Side-chain preferences of a minibinder against methionine sulfoxide reductase MsrA 1

The site on peptide methionine sulfoxide reductase MsrA 1 posed a mixed chemical problem. Aromatic rings lay among glycine-rich loops and charges of both signs, so a binder had to cover nonpolar surface while compensating any polar groups it removed from water.

Target sequence: MPFDSEIVEVKTRPGEEVATLAGGCFWCTEAVFERMEGVNDVVSGYIGGKIKNPNYKQVCGKMTGHAEAVQIYYDPSKTNFEELLKVFFKTHDPTTLNRQGADGGPQYRSSIFVHNDEQREIAKKTMEKLGEEYRDPIVTLIEPATKFYVAEEYHQDYYRRNPNAGYCQAVVAAKVRKFNRNFGDKIKGSGK

Starting minibinder, 85 residues: NDLSPDEAEDAARDPDDRIYYRLMRRMRDAIIEEFGASSAPLVPIEFGIRFLRRAARENGSPFVFTDEELEHIFYLLVEIIEDMQ

Computed backbone of the complex, before any changes:
Amino acid sequence: MPFDSEIVEVKTRPGEEVATLAGGCFWCTEAVFERMEGVNDVVSGYIGGKIKNPNYKQVCGKMTGHAEAVQIYYDPSKTNFEELLKVFFKTHDPTTLNRQGADGGPQYRSSIFVHNDEQREIAKKTMEKLGEEYRDPIVTLIEPATKFYVAEEYHQDYYRRNPNAGYCQAVVAAKVRKFNRNFGDKIKGSGK
Amino acid sequence: NDLSPDEAEDAARDPDDRIYYRLMRRMRDAIIEEFGASSAPLVPIEFGIRFLRRAARENGSPFVFTDEELEHIFYLLVEIIEDMQ
């Protein structure tokens, strides 16, 4: 199928835009972006595979082709896609093929699921500029934003609901601390 | 462990991440010892969760994992074991 014909329209509120990003376990990615000024909502789910209506067990078996990802609904008057990508690349490792830290498998791949040509061009240019900051090549894919399957309810807002759980303390909190260190002026309510 | 340069820098800044990574390796080895590498993928997830909770405690984990986190970890470790074969 041609790349552009695979893109599925996502309905947004008037004046809202959407980005879809995969950077490893979506508990981590959700936790980072839900803290960012201009981000209205973050929804965790599965995208990019051929299996319809996947559940978590199927995706973890690595045979669905889906990535764990988040859909980020944002206010373009407060942030933009390029700023989302700067946060994205700084808060996960984009140089490890089909892996994010201890989380191995194609479901944890680094990927930008683009909703239009503008996003595709911004992603390409951002990766070219940021590639100089990494010792290993950026392996992040640019994929069409196909149908997004919302993950099970217990995955949503996981860090907020379970801040003291072991994975949250060991892995998620470290990603949030990295966001806070590098993007303090972009934290919701910072007034900058 | 085969950390990328960026992962190594992150681990150096966040000791909990380094401790977690080491714990994952120990729990992987515990799965292999208990079930065998070829049988590990056949273990029912509920049994895997109970086993990992015990293994984490026995390996001195400073973290208390939820069932959802242990499910996540068990699937990951089984995939790693399968890839080693």
């Amino acid at each position: 199928m041609p790349f552009d014909s695979e893109i599925v329209e996502v309905k947004t509120r008037p004046g809202e835009e959407v980005a879809t990003l995969a950077g490893g376990c979506f508990w981590c990615t959700e936790a980072v972006f839900e803290r960012m000024e201009g981000v209205n909502d973050v929804v965790s789910g599965y995208i990019g595979g051929k299996i319809k209506n996947p559940n978590y067990k199927q995706v973890c078996g690595k045979m669905t082709g889906h990535a764990e990802a988040v859909q980020i609904y944002y206010d373009p008057s407060k942030t933009n896609f390029e700023e989302l990508l700067k946060v994205f690349f700084k808060t996960h490792d984009p140089t490890t093929l089909n892996r994010q830290g201890a989380d191995g498998g194609p479901q944890y791949r680094s990927s930008i699921f683009v909703h239009n040509d503008e996003q595709r061009e911004i992603a390409k240019k951002t990766m070219e500029k940021l590639g100089e900051e990494y010792r290993d090549p950026i392996v992040t894919l640019i994929e069409p934003a196909t149908k997004f399957y919302v993950a099970e309810e217990y995955h949503q807002d996981y860090y907020r609901r379970n801040p003291n759980a072991g994975y949250c303390q060991a892995v998620v909190a470290a990603k949030v601390r990295k966001f806070n260190r590098n993007f303090g002026d972009k934290i919701k309510g910072s007034g900058k | 462990n085969d950390l990328s340069p960026d992962e190594a820098e992150d681990a150096a800044r966040d000791p909990d991440d380094r401790i977690y990574y080491r714990l994952m390796r120990r729990m992987r080895d515990a799965i292999i010892e208990e079930f065998g590498a070829s049988s590990a993928p056949l273990v029912p997830i509920e049994f895997g969760i109970r086993f990992l909770r015990r293994a984490a405690r026995e390996n001195g984990s400073p973290f208390v994992f939820t069932d959802e986190e242990l499910e996540h970890i068990f699937y990951l470790l089984v995939e790693i074991i399968e890839d080693m074969q």

All structures and changes in binding described here were predicted by computation, and none was measured. Each trial compared a single mutation with the parent, the best design up to that point.

Trial 1, R13->E in binder helix 1, was predicted to be strongly deleterious. R13 had lain near the like charge of target R181, yet the variant could not be placed reliably on the target. Reversing the charge might have relieved repulsion, so the contacts did not explain the result.

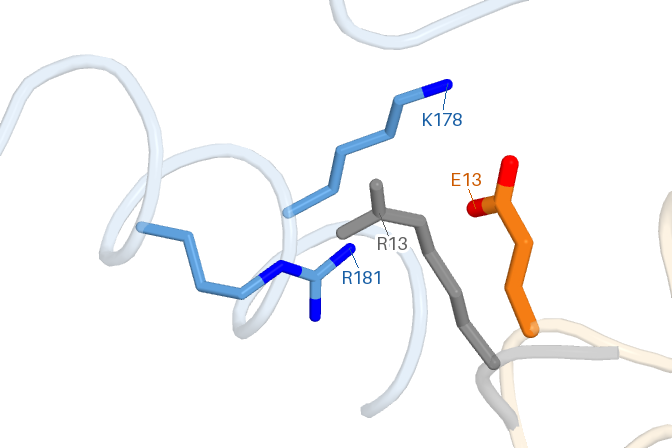
R13->E near target K178 and R181, with the old side chain in gray, the new one in orange and target residues in blue. These views use one predicted model apiece and draw its polar contacts as dashes; the text follows the consensus of the predictions, so the two can differ.

In trial 2, Y21->R in binder helix 2 was predicted to be deleterious. The tyrosine had rested against target G101 and A102, whereas arginine left the binding mode uncertain. A flat ring probably suited these small loop residues better than a flexible cation did.

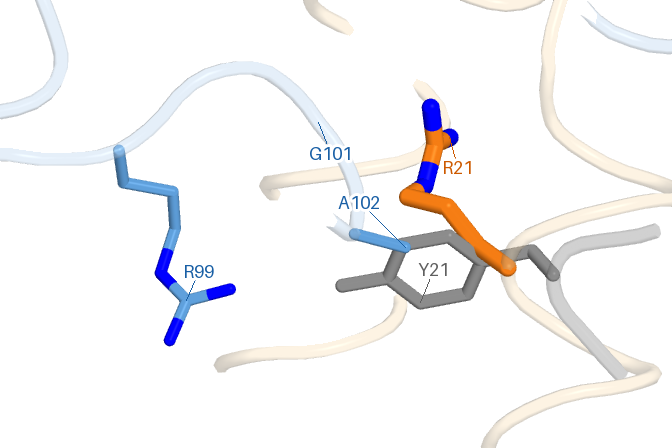
Y21->R beside target R99, G101 and A102.

The prediction for trial 3, D16->G in binder helix 2, was neutral, and the parent was kept. The aspartate had only grazed target Q169 and A170, and glycine made no consistent contact. Elsewhere, small changes may have cancelled: binder F65 reached target Y167, while target D93 lost both its hydrogen bond with binder S4 and its proximity to the like charges of binder D6 and E7.

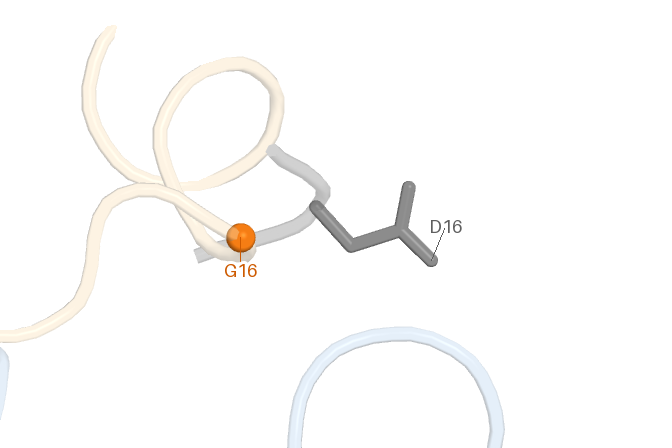
D16->G, with the old binder laid onto the new pose and no target residue close enough to draw.

Trial 4 introduced D17->L in binder helix 2 and was predicted to be strongly beneficial. The aspartate had scarcely reached target A170, but leucine settled against target V171 and A174. Binder E7 and F65 also gained packing with target G101 and Y167, respectively. Leucine plausibly covered this nonpolar helical patch without the cost of stripping water from a carboxylate. The variant became the parent.

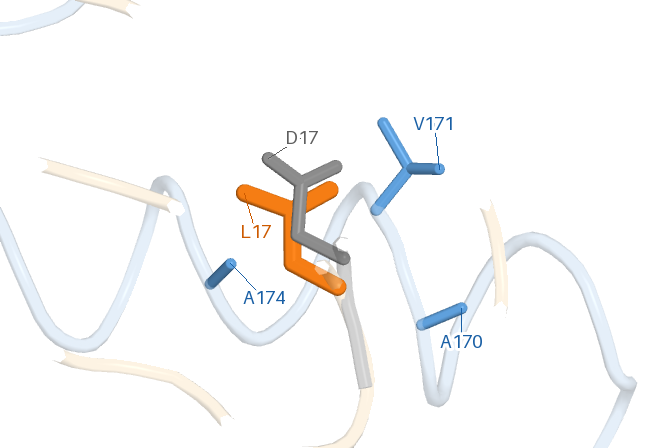
D17->L beside target A170, V171 and A174.

D14->K, in the binder loop before helix 2, was predicted in trial 5 to be strongly deleterious. D14 had touched target A174 and formed a salt bridge with target R177, which the lysine only brushed. Binder D10, L17 and F65 also lost some packing. Replacing an ion pair with like charges probably loosened this part of the interface.

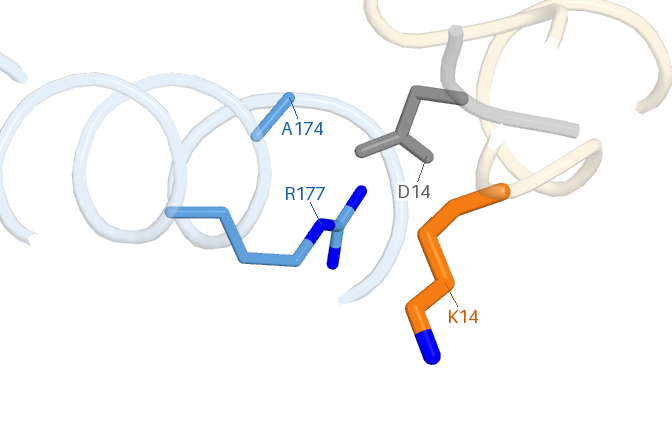
D14->K beside target A174 and R177.

In trial 6, T66->F in the loop before binder helix 4 was predicted to be strongly deleterious. The threonine had hydrogen-bonded to target Y158, and no dependable complex emerged with phenylalanine. The missing hydroxyl, the added bulk or both could have been responsible.

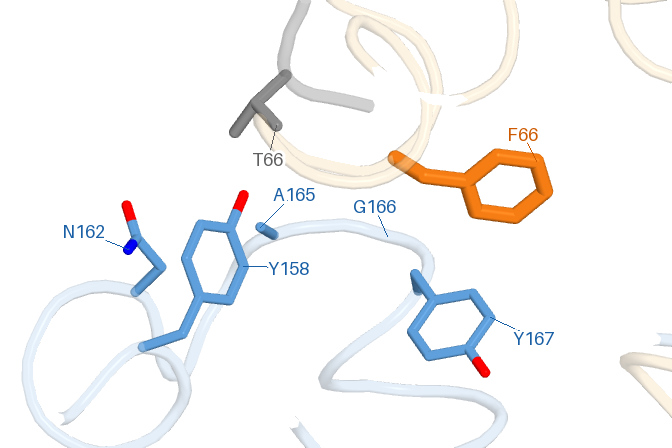
T66->F laid onto the earlier design's pose, near target Y158, N162 and A165 to Y167.

For trial 7, E69->V in binder helix 4, the predicted effect was strongly deleterious. The glutamate had lain against target W27, Y158 and A165 to Y167, and had hydrogen-bonded to the backbone of target G166, Y167 and C168. These residues began a helix, where free amide groups generally welcome a carboxylate. Valine's side chain could accept no such bonds, which may explain why the variant lacked a well-defined placement.

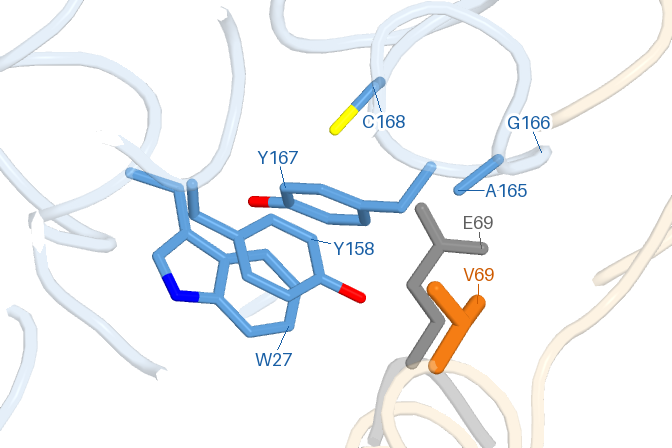
E69->V among target W27, Y158 and A165 to C168.

Trial 8, V64->E in the loop before binder helix 4, was predicted to be neutral and was not carried forward. Both residues hydrogen-bonded to target G166 backbone to backbone, an interaction that did not directly involve the side chain.

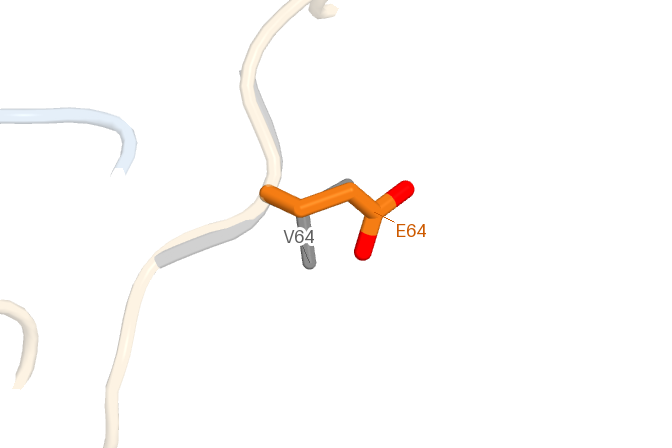
V64->E, with no target residue close enough to draw.

At the same position, V64->L in trial 9 was predicted to be strongly deleterious. The backbone bond to target G166 persisted here too, so the contacts gave no reason why glutamate was tolerated and leucine was not.

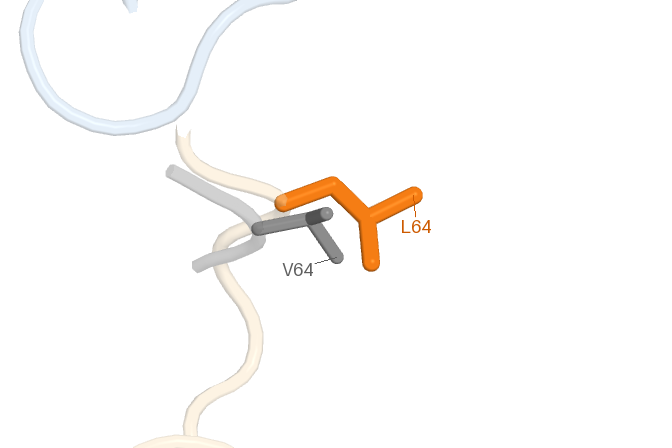
V64->L, with no target residue close enough to draw.

Trial 10 made the binder mutation E69->W, which was predicted to be strongly deleterious. The carboxylate that had bonded to the target backbone at G166 to C168 was gone, and the binder's position became uncertain. A large ring evidently substituted no better than valine had.

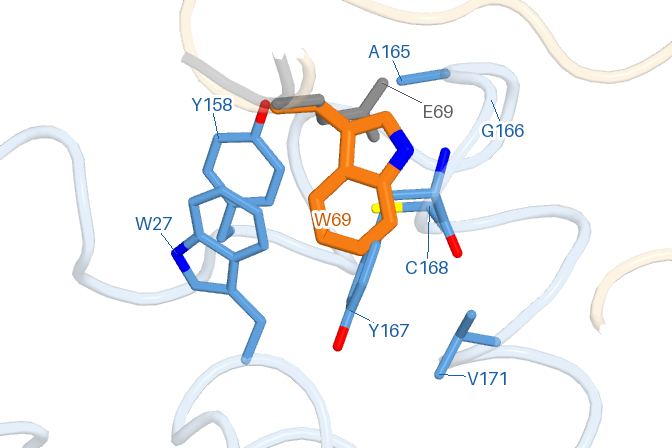
E69->W laid onto the earlier design's pose, near target W27, Y158, A165 to C168 and V171.

In trial 11, F65->L in the loop before binder helix 4 was predicted to be strongly deleterious. Phenylalanine had covered target G166 and Y167, but leucine reached only G166. Binder F63 also lost packing with target Q169, as did binder E69 with target G166. The ring may have braced the loop as well as touching the target.

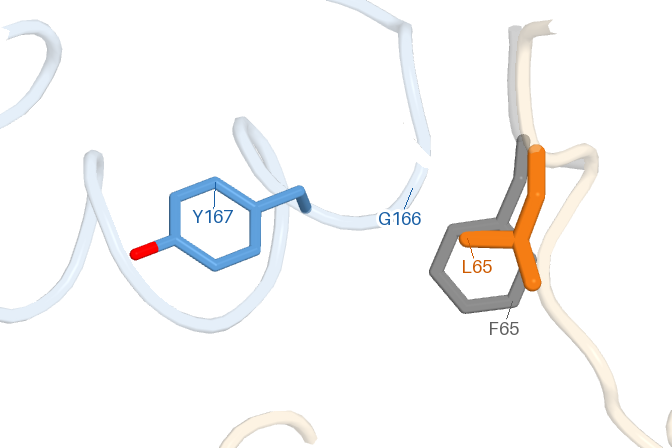
F65->L beside target G166 and Y167.

The binder mutation E69->H, in trial 12, was predicted to be strongly deleterious. In place of glutamate's bonds to target G166 to C168, there was no trustworthy arrangement of the complex. Histidine can form hydrogen bonds, so the series at this position suggested a need for glutamate's charge and geometry beyond polarity alone.

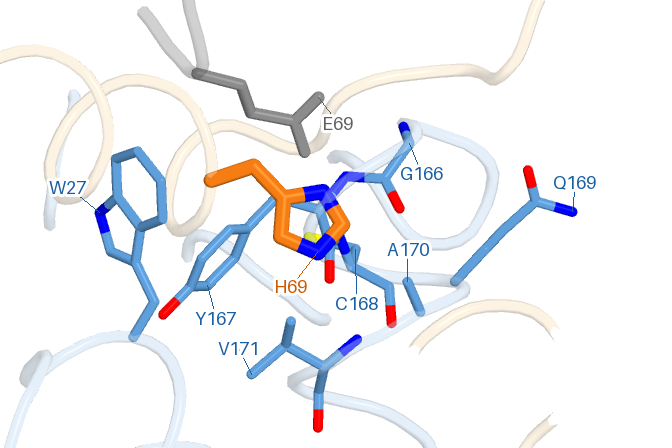
E69->H laid onto the earlier design's pose, near target W27 and G166 to V171.

Trial 13, E68->L in binder helix 4, was predicted to be beneficial. Leucine kept the glutamate's contacts with target W27, Y154 and Y158 and added target Y56 and H155. Next to it, binder E69 gained a hydrogen bond to target Y158 while losing packing with target G166. The aromatic cluster probably preferred a hydrocarbon to a partly buried charge, and the mutation was carried forward.

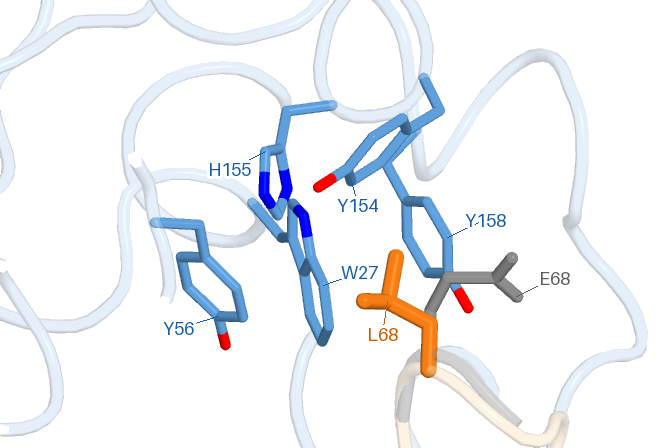
E68->L among target W27, Y56, Y154, H155 and Y158.

Further along binder helix 4, E79->N was predicted in trial 14 to be beneficial. Asparagine gave up a salt bridge with target K62 but stayed against that residue and hydrogen-bonded to the backbone of target C60. Binder H72 gained contact with target W27 and a hydrogen bond to target Y56, binder Y21 met target G101, and binder L76 left target A102. The backbone bond and these adjustments may have outweighed the ion pair. This variant became the parent.

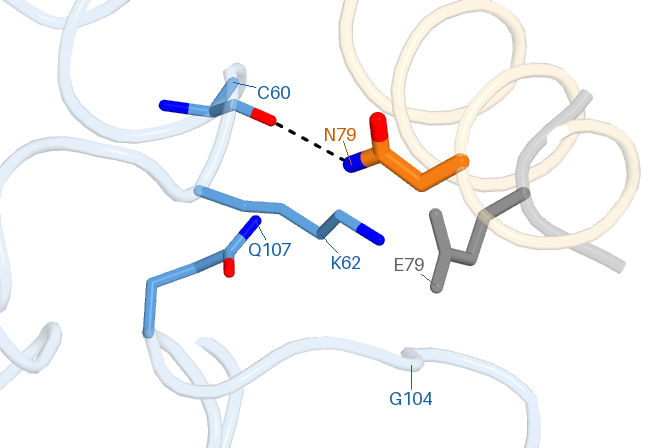
E79->N near target C60, K62, G104 and Q107.

In trial 15, D6->M in binder helix 1 was predicted to be neutral. The aspartate had formed a salt bridge with target K178 while lying near the like charge of target D93. Methionine exchanged both for packing against target H92 and D93, apparently an even trade, and D6 was retained.

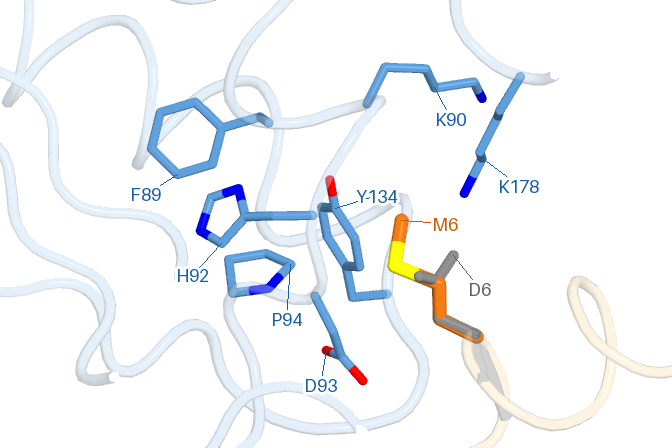
D6->M near target H92, D93, K178 and surrounding residues.

Trial 16, L76->S in binder helix 4, was predicted to be beneficial and was kept. Both side chains touched target D103, and the gains lay elsewhere: binder M24 met target A102, binder H72 packed against target D103, and binder N79 hydrogen-bonded to the backbone of target G104. A small polar residue may have let the binder sit closer to this target loop.

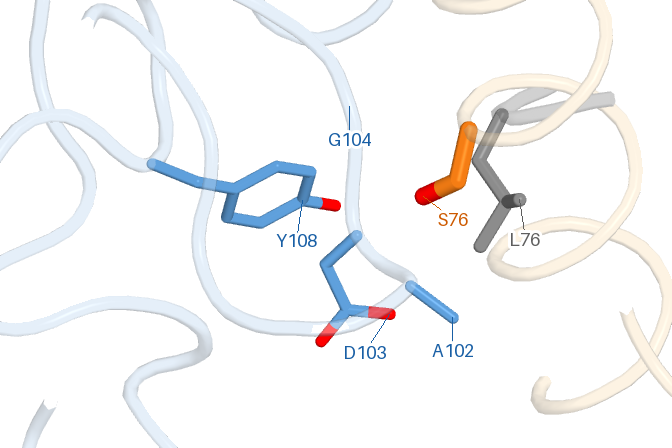
L76->S near target A102, D103, G104 and Y108.

The best design combined D17->L, E68->L, E79->N and L76->S. Together they were predicted to be strongly beneficial relative to the start, and the interface was modelled with confidence.

Final sequence: NDLSPDEAEDAARDPDLRIYYRLMRRMRDAIIEEFGASSAPLVPIEFGIRFLRRAARENGSPFVFTDLELEHIFYSLVNIIEDMQ

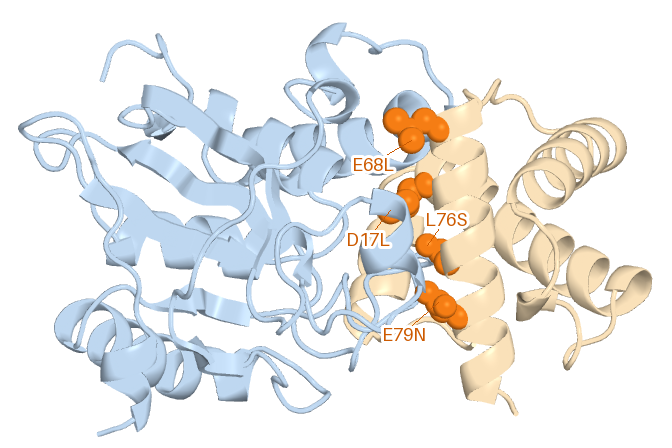
The final complex, with the target in pale blue, the binder in pale orange and side chains that differ from the start as orange spheres.

Overall, the predictions favored a binder with glutamate at position 69, facing the target backbone at G166 to C168, supported by phenylalanine at 65 and threonine at 66. They favored leucine at binder position 17, against target V171 and A174, and at 68, within the aromatic cluster around target W27. Along the target loop from G101 to G105, they preferred tyrosine at binder position 21 and compact polar residues, serine and asparagine, at 76 and 79. Aspartate at binder position 14 suited target R177. Binder H72 was closely engaged with target D103 and Y108 but was never varied.

The predictions argued against reversing the charge at binder position 13 or 14, replacing E69, or placing arginine at 21, leucine at 64 or 65, or phenylalanine at 66. Added hydrocarbon was favored only where the target offered a nonpolar patch to receive it.